# A minibinder for the DUF433 domain-containing protein of *Panagrellus redivivus*

The target is a DUF433 domain-containing protein from *Panagrellus redivivus*.

Target sequence: MSVIYQNAEDERRSRSVVFKNIRELDSDDAEERHLEDYTTVMDIIRWLGITDDIDVSAVKRTPNRAYIMVTLLSLASKDLLLDRKGWLRTEPRLQDVYIEQARSLAVVENLRRRNDRRR

Starting binder, the first reference: VKRPFRFFRIAGLNKDQRKYAIRLFRRFSATYAELVASGKREEKRELKRAFFEVLERLYEEAAQ

Structure prediction before any mutation:
Amino acid sequence: MSVIYQNAEDERRSRSVVFKNIRELDSDDAEERHLEDYTTVMDIIRWLGITDDIDVSAVKRTPNRAYIMVTLLSLASKDLLLDRKGWLRTEPRLQDVYIEQARSLAVVENLRRRNDRRR
Amino acid sequence: VKRPFRFFRIAGLNKDQRKYAIRLFRRFSATYAELVASGKREEKRELKRAFFEVLERLYEEAAQ
């Protein structure tokens, strides 16, 4: 049974992972950079052998440009992807790439509370 | 784990090919979102497969 969420963003984060150490395309065009990030993520998912078993709903590089947040359509998709992340070490071109769970709802809420709109 | 790994890299495409790939990506993204919203799982999977087949062909053309 799914956890009850207060809004769509909280639910979306619960289904998200971050990919680390994927270089951003050196291009002035944001759409080119986005397509490169998307295809790189999907190539990795295909290499992990789970293309048909998971569905990606969004791929978005974080504002600090360090990570790519990938949102899956379900928690089961997220769990399968995380279960396979160790396989990356067997491929020299991916050995420095890491996949981790996105920050928890509690962490996001705590950051918002510390930045409290009522300081 | 011995799965084929092929990077499709937009970085290897010329300017016209990148424009084409971006137009294709916009259409794919919009249609994919519609299929997700309507619960059409098989159509969604087929669209994803077709999209990446087209990109793969484009990459192969660029590598010549």

Every structure and every binding outcome described here was computed by a prediction model; none was measured.

## The N-terminal loop

The first mutant carries I10T. In the reference, the binder's Ile10 sits in the loop before helix 1, packs on the target's Glu32, Leu35 and Glu36, and makes a backbone hydrogen bond to Glu36. Predicted affinity falls sharply, and the reference stays. Thr10 keeps the backbone bond and adds a side-chain hydrogen bond to the target's Glu36, but its packing is gone. A likely reason is that threonine is smaller and more polar, a poor replacement for isoleucine beside the target's Leu35.

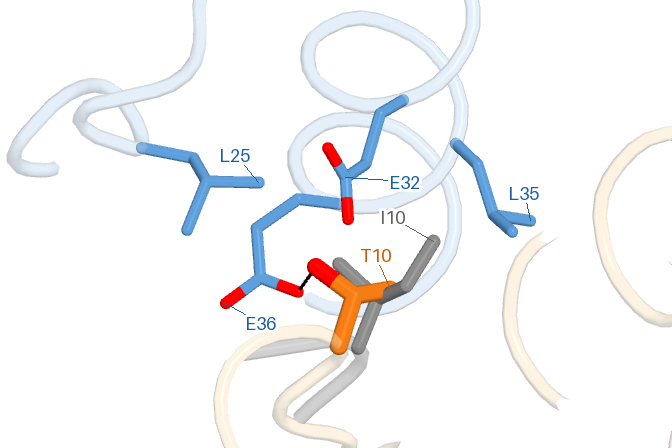
Close-up of I10T, with the old side chain in gray, the new one in orange and the target's Leu25, Glu32, Leu35 and Glu36 in blue. Here and below, any dashes link polar atoms that lie close in one sampled model; the text counts only contacts that most of the models share.

The next mutant is F7L/F28L. The binder's Phe7, in the loop, packs on the target's Thr40 and Arg93; Phe28, on helix 1, packs on the target's Tyr38. The pair is predicted to bind worse, so neither substitution is kept. Leu7 holds Thr40 but loses Arg93, and Leu28 has no lasting contact, although the binder's Arg9 now packs on the target's Glu36. Losing two aromatic rings may cost contact area, but the two effects cannot be separated.

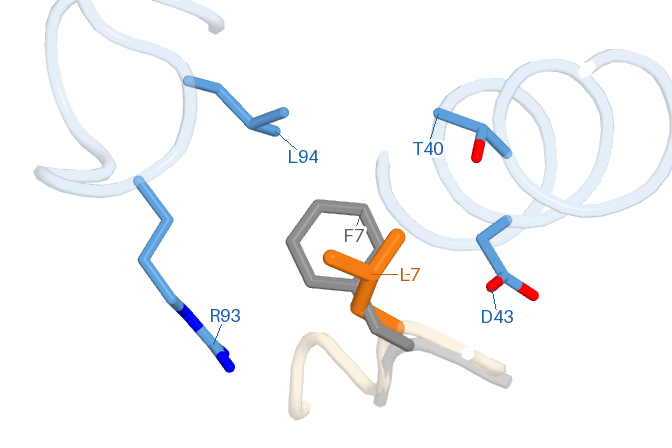
Close-up of F7L, with the target's Thr40, Asp43, Arg93 and Leu94.

I10M returns to the loop position where isoleucine packs on the target's Glu32, Leu35 and Glu36. This mutant is superior by the score and becomes the reference. Met10 retains all the isoleucine's contacts, including the backbone hydrogen bond to Glu36, and also reaches the target's Leu25. Methionine's longer nonpolar side chain probably suits this mostly helical patch.

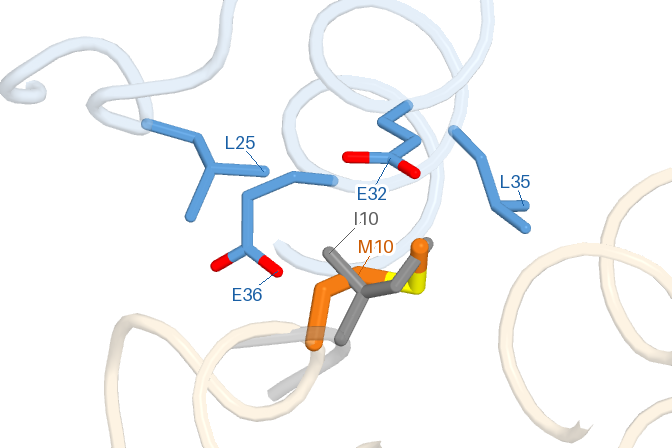
Close-up of I10M, with the target's Leu25, Glu32, Leu35 and Glu36.

F5Q/R45Y changes the loop and helix 2 together. The binder's Phe5 packs on the target's Asp43, Ile44, Glu91 and Leu94 and makes a backbone hydrogen bond to Arg93; Arg45 has no steady partner. Computed binding goes down by a wide margin, and the reference is unchanged. The model does not settle on a placement for this mutant, so its new contacts cannot be read. Replacing a nonpolar ring with a polar amide at position 5 may contribute, but the part played by Tyr45 is unknown.

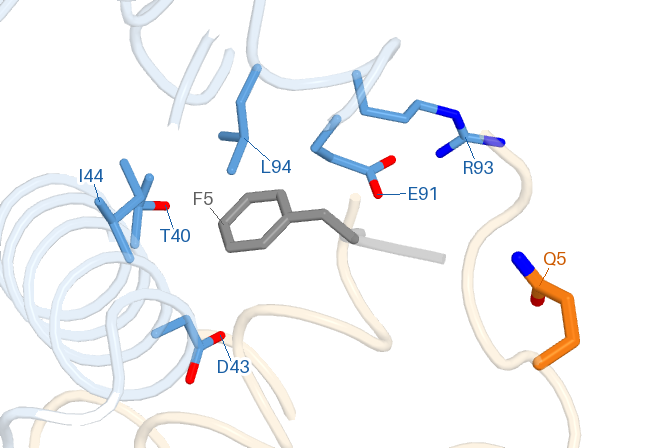
Close-up of F5Q, laid onto the earlier design's pose, with the target's Thr40, Asp43, Ile44, Glu91, Arg93 and Leu94.

## Helix 1 and its neighbors on helix 2

R18Y alters helix 1, where the binder's Arg18 packs on the target's Glu32 and forms a salt bridge with it. The substitution is predicted to impair binding severely and is dropped. No reliable pose emerges. Tyrosine has no positive charge to pair with the target's Glu32, which is the simplest explanation available.

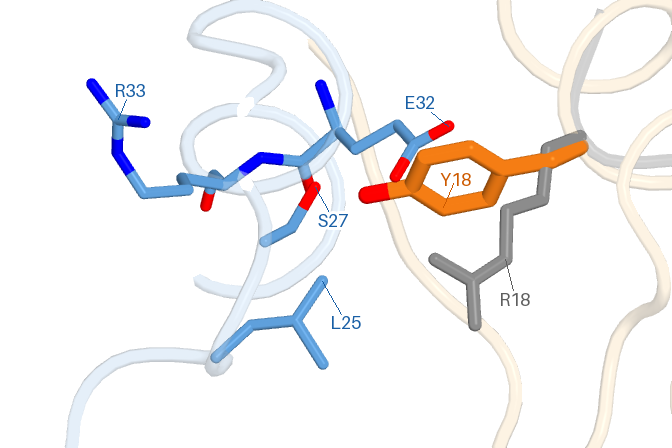
Close-up of R18Y, laid onto the earlier design's pose, with the target's Leu25, Ser27, Glu32 and Arg33.

F28Y/R45L touches both helices. The binder's Phe28 packs on the target's Tyr38, while Arg45 on helix 2 has no steady contact. Predicted affinity rises, and both substitutions enter the reference. Tyr28 keeps the packing and adds a hydrogen bond to the target's Tyr38; Leu45 packs on the target's Asp52. Elsewhere, the binder's Arg41 gains a hydrogen bond to the backbone of Asp52, while Lys48 loses one to the backbone of Ile54. Tyrosine's hydroxyl plausibly helps, though this pair alone cannot assign the credit.

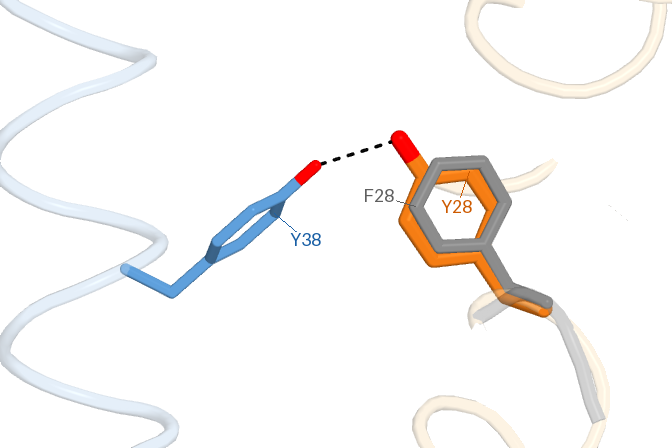
Close-up of F28Y, with the target's Tyr38.

S29L is next door on helix 1, where the binder's Ser29 has no steady target contact. The mutant is inferior by the score, and serine stays. Leu29 only grazes the target's His34. On helix 2, the contacts of Arg41 and Leu45 with the target's Asp52 disappear, while Lys48 regains its hydrogen bond to the backbone of Ile54. The larger nonpolar side chain gains little of its own, and the losses on helix 2 may explain the fall.

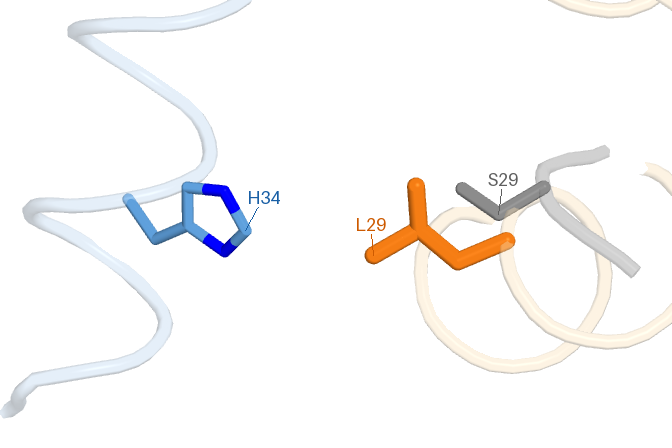
Close-up of S29L, with the target's His34.

L55S falls on helix 2, where the binder's Leu55 lightly meets the target's Thr39. Computed binding drops heavily, and leucine remains in the reference. Ser55 has no steady contact. The binder's Phe8 no longer packs on the target's Glu24 and Leu25, and Arg41 loses its bond to Asp52; a new salt bridge from Glu56 to the target's Arg46 and a Lys48 bond to the backbone of Ile54 do not compensate. Serine is smaller and more polar, so lost nonpolar packing is the likely cause.

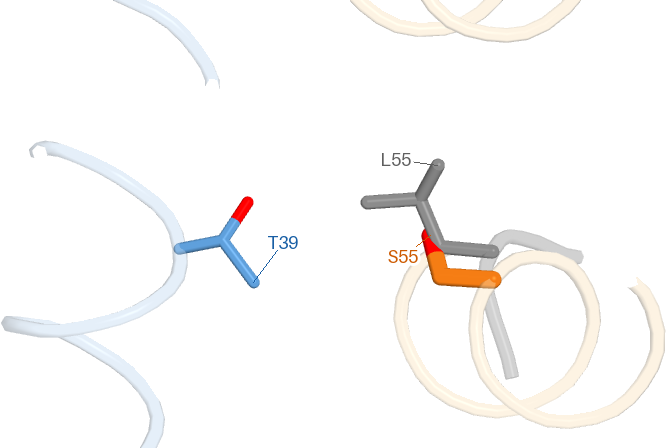
Close-up of L55S, with the target's Thr39.

## Loop and helices together

F8I/R18S pairs the loop with helix 1. The binder's Phe8 packs on the target's Arg23, Glu24, Leu25 and Glu36, with a backbone hydrogen bond to Glu36; Arg18 packs on Glu32 and forms a salt bridge with it. This mutant is predicted to bind far worse, and neither substitution is carried forward. Ile8 has no steady contact, Ser18 scarcely meets Glu32, and the binder's Phe7 loses the target's Leu94. The lost ring and the lost charge could each matter, but they are not separated here.

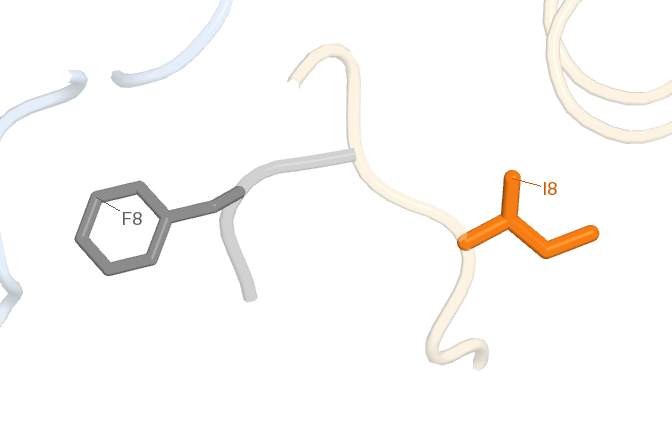
Close-up of F8I, with the old binder laid onto the new pose and no target residue close enough to be drawn.

K48P/L55F changes two helix 2 positions. The binder's Lys48 packs on the target's Thr51 and hydrogen-bonds to its backbone, while Leu55 lies lightly against Thr39. Predicted affinity collapses, and the reference stands. The pose is too uncertain to interpret. Proline's side chain cannot replace lysine's hydrogen bond, but the contribution of Phe55 remains open.

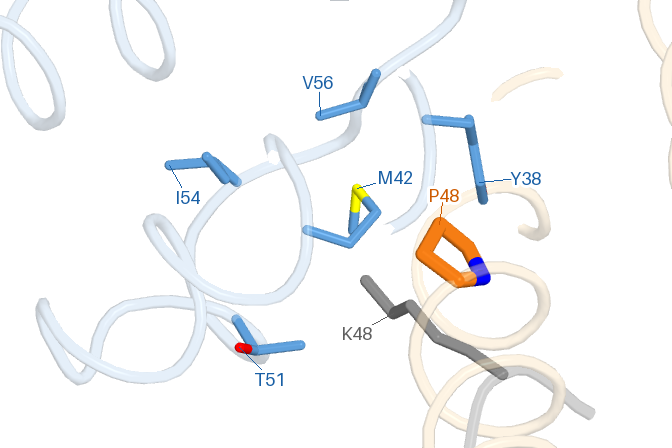
Close-up of K48P, with the target's Tyr38, Met42, Thr51, Ile54 and Val56.

I22M/E56S again spans both helices. The binder's Ile22 packs on the target's Glu31 and Glu32, and Glu56 has no steady contact. By the score the mutant is greatly inferior, and it is set aside. Yet Met22 keeps both contacts and adds Leu35, while Ser56 touches nothing steadily. The binder's Arg3 and Phe5 gain contacts with the target's Trp47; Phe7 loses Leu94, and Phe8 loses Arg23 and Glu24. These mixed changes do not clearly explain so large a fall.

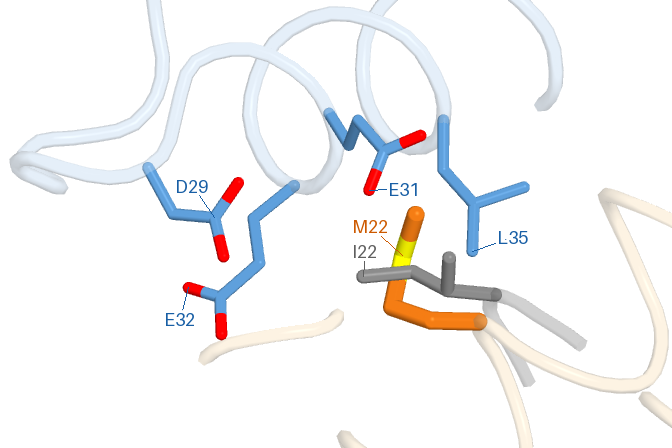
Close-up of I22M, with the target's Asp29, Glu31, Glu32 and Leu35.

F5Q/I22V combines a loop position with helix 1. The binder's Phe5 packs on the target's Asp43, Ile44 and Leu94 and has its backbone bond to Arg93; Ile22 packs on Glu31 and Glu32. The pair is predicted to impair binding, so the reference holds. Gln5 retains only a slight touch on Arg93, whereas Val22 keeps both its contacts. Met10 gains the target's Leu25, but Phe7 loses Thr40 and Phe8 its backbone bond to Glu36. The polar side chain at position 5 is a plausible cause, not an isolated one.

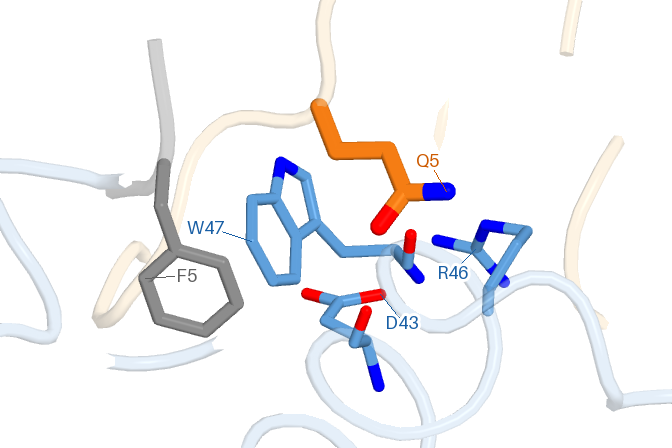
Close-up of F5Q in the pair with I22V, with the old binder laid onto the new pose and the target's Asp43, Arg46 and Trp47 drawn.

R18N/F52N replaces the binder's Arg18, which pairs with the target's Glu32, and Phe52 on helix 2, which packs on Tyr38, Thr39 and Met42. Computed binding goes down steeply, and both original residues stay. No dependable contacts can be read from the model. Asparagine brings neither arginine's charge nor phenylalanine's nonpolar ring, so either change might hurt.

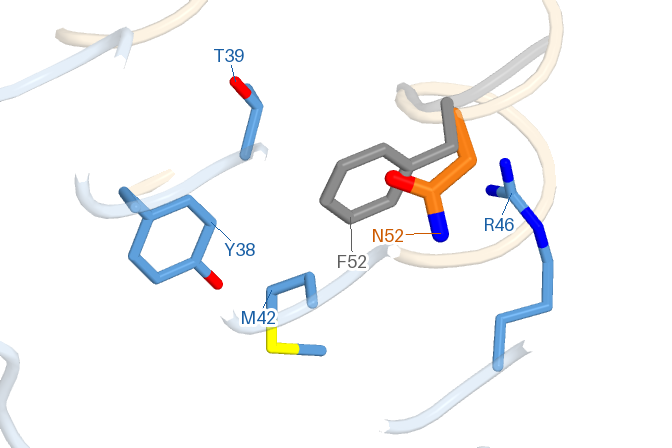
Close-up of F52N, laid onto the earlier design's pose, with the target's Tyr38, Thr39, Met42 and Arg46.

F5Q now appears alone, against the same Phe5 contacts with the target's Asp43, Ile44, Leu94 and Arg93. The mutant is predicted to bind worse, and phenylalanine is retained. Gln5 merely brushes Arg93; Met10 gains Leu25, while Phe7 loses Leu94. With no partner substitution involved, the fall belongs to position 5, probably because a polar amide packs poorly where a nonpolar ring had sat.

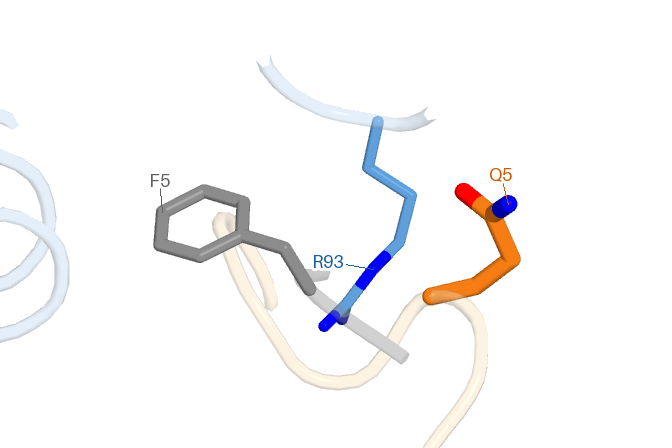
Close-up of F5Q alone, with the old binder laid onto the new pose and the target's Arg93 drawn.

## The loop and the charged edge of helix 2

R9L/I22V joins a loop position to helix 1. The binder's Arg9 lightly meets the target's Glu36 and Asp43, and Ile22 packs on Glu31 and Glu32. Predicted affinity falls, and neither substitution is adopted. Leu9 makes only slight contact with Glu36 and Thr39; Val22 keeps both partners. Phe5 gains packing on Trp47 and Arg93, but Phe8 loses Arg23, Glu24 and Leu25, and the binder's Arg6 comes near the like-charged Arg46 of the target. Removing a positive charge near acidic residues may also be unfavorable.

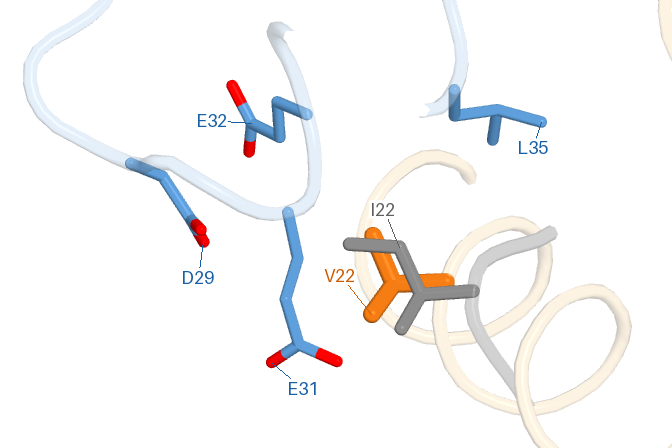
Close-up of I22V, with the target's Asp29, Glu31, Glu32 and Leu35.

F5L/M10L changes two nonpolar loop residues: Phe5, on the target's Asp43, Ile44, Leu94 and Arg93, and Met10, on Glu32, Leu35 and Glu36. The score is essentially level, and the reference is kept. The pose shifts. Leu5 packs on the target's Asp43, Trp47, Glu91, Arg93 and Leu94, and Leu10 holds its contacts while adding Leu25. New contacts from the binder's Arg3, Pro4 and Arg6 accompany losses at Phe7 and Phe8. Leucine is also nonpolar, which may be why the pair is tolerated.

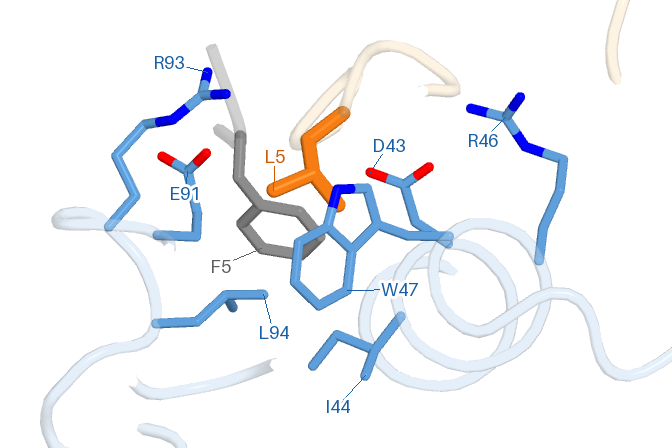
Close-up of F5L, with the target's Asp43, Ile44, Arg46, Trp47, Glu91, Arg93 and Leu94.

A11E/K44R alters the loop and helix 2. The binder's Ala11 just reaches the target's Leu25; Lys44 packs on Asp55 and forms a salt bridge with it. The mutant is predicted to improve binding, and both substitutions join the reference. Glu11 packs on Leu25, and Arg44 preserves both interactions with Asp55. The binder's Lys2 gains a hydrogen bond to the backbone of Trp47, Met10 exchanges packing on Glu36 for Leu25, and Ile22 adds Leu35; Tyr32 loses its bond to Asp55 and Leu45 its packing on Asp52. Arginine keeps the charge that suits Asp55, but the gain cannot be assigned to either substitution.

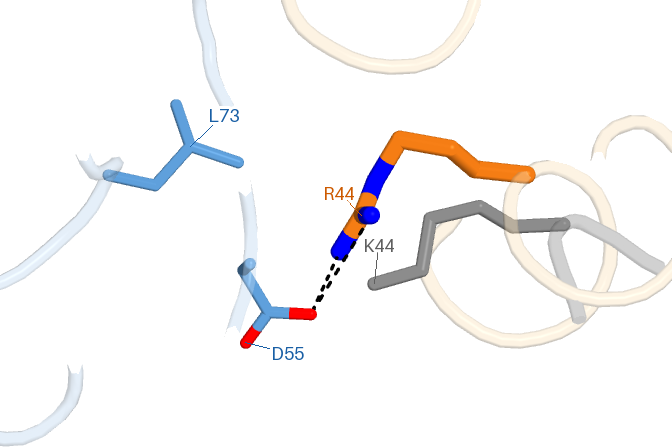
Close-up of K44R, with the target's Asp55 and Leu73.

F8Y/E11R remains in the loop. The binder's Phe8 packs on the target's Arg23, Glu24, Leu25 and Glu36 and has a backbone bond to Glu36; Glu11 packs on Leu25. Computed binding hardly moves, and the reference is unchanged. Tyr8 gives up Glu24 but gains a side-chain hydrogen bond to the backbone of Arg23, while Arg11 meets Leu25 only lightly. Keeping an aromatic ring at position 8 may explain the tolerance, though offsetting effects are possible.

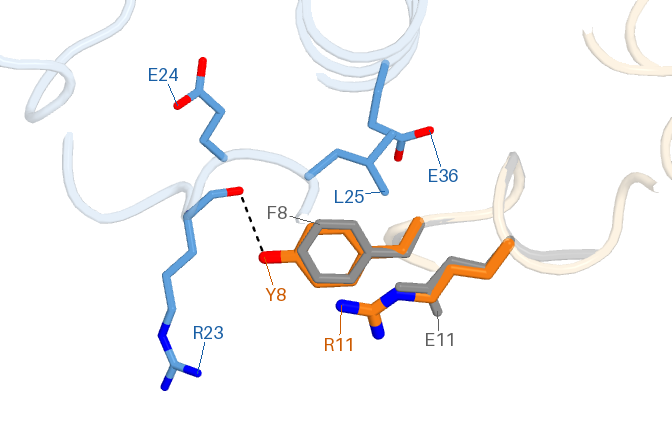
Close-up of F8Y/E11R, with the target's Arg23, Glu24, Leu25 and Glu36.

Y28F tests helix 1 alone, where the binder's Tyr28 packs on the target's Tyr38 and hydrogen-bonds to it. This mutant is inferior by the score, and tyrosine stays. Phe28 keeps the packing but loses the hydrogen bond; Ile22 also loses Leu35, and Arg44 its packing on Asp55. The missing hydroxyl is the likeliest reason.

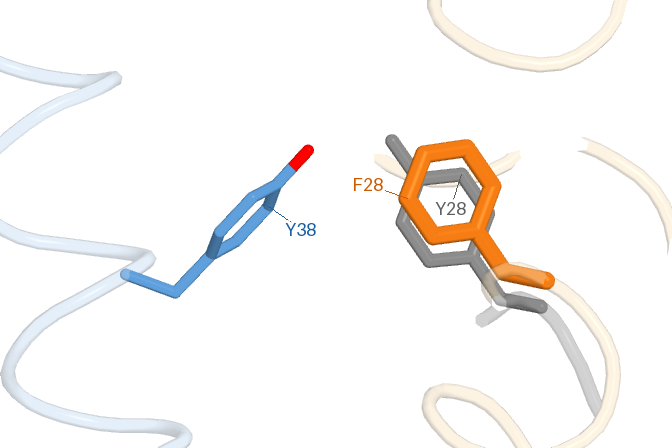
Close-up of Y28F, with the target's Tyr38.

## The final design

The best design is the reference that carries I10M, F28Y, R45L, A11E and K44R. It is predicted to bind far better than the starting binder.

Final binder sequence: VKRPFRFFRMEGLNKDQRKYAIRLFRRYSATYAELVASGKREERLELKRAFFEVLERLYEEAAQ

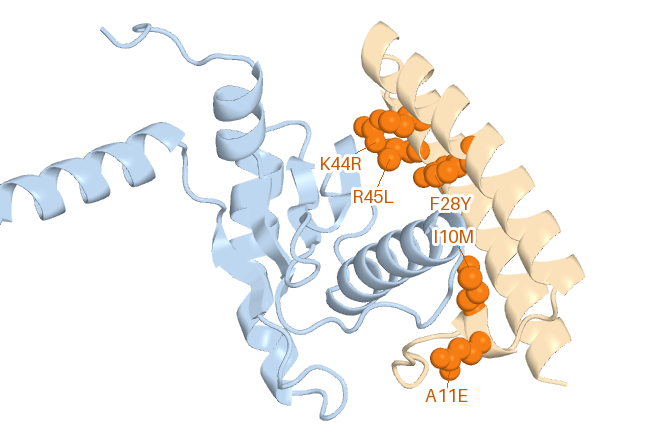
The whole final complex, with the target in pale blue, the binder in pale orange and the side chains that differ from the start as orange spheres.

## What this target wants from a binder

The predictions favor a nonpolar loop. Position 5 should be nonpolar: glutamine alone lowers the score, while leucine is tolerated alongside M10L. Position 10 needs a nonpolar side chain that covers the target's Leu35; methionine outscores isoleucine, and threonine is strongly disfavored. An aromatic residue looks sensible at position 8, although both trials there involved a partner.

On helix 1, arginine at position 18 suits the target's Glu32. Tyrosine alone fails badly in the model, and the serine and asparagine pairs agree. Tyrosine at position 28 is preferred for both packing on the target's Tyr38 and bonding to it. Position 29 is better left as serine than made leucine.

On helix 2, leucine at position 55 is favored over serine. Phe52 and Lys48 look worth keeping, but each was changed only with a partner. A positive charge at position 44 fits the target's Asp55, with arginine's advantage over lysine unproven. The effects of Leu45 and Glu11 are likewise unresolved.

The predictions advise against polar replacements in the nonpolar contacts and against losing positive charge opposite the target's acidic residues. Position 22 adds a caution: I22M/E56S gained local packing yet scored far worse, so more contacts do not guarantee better predicted binding.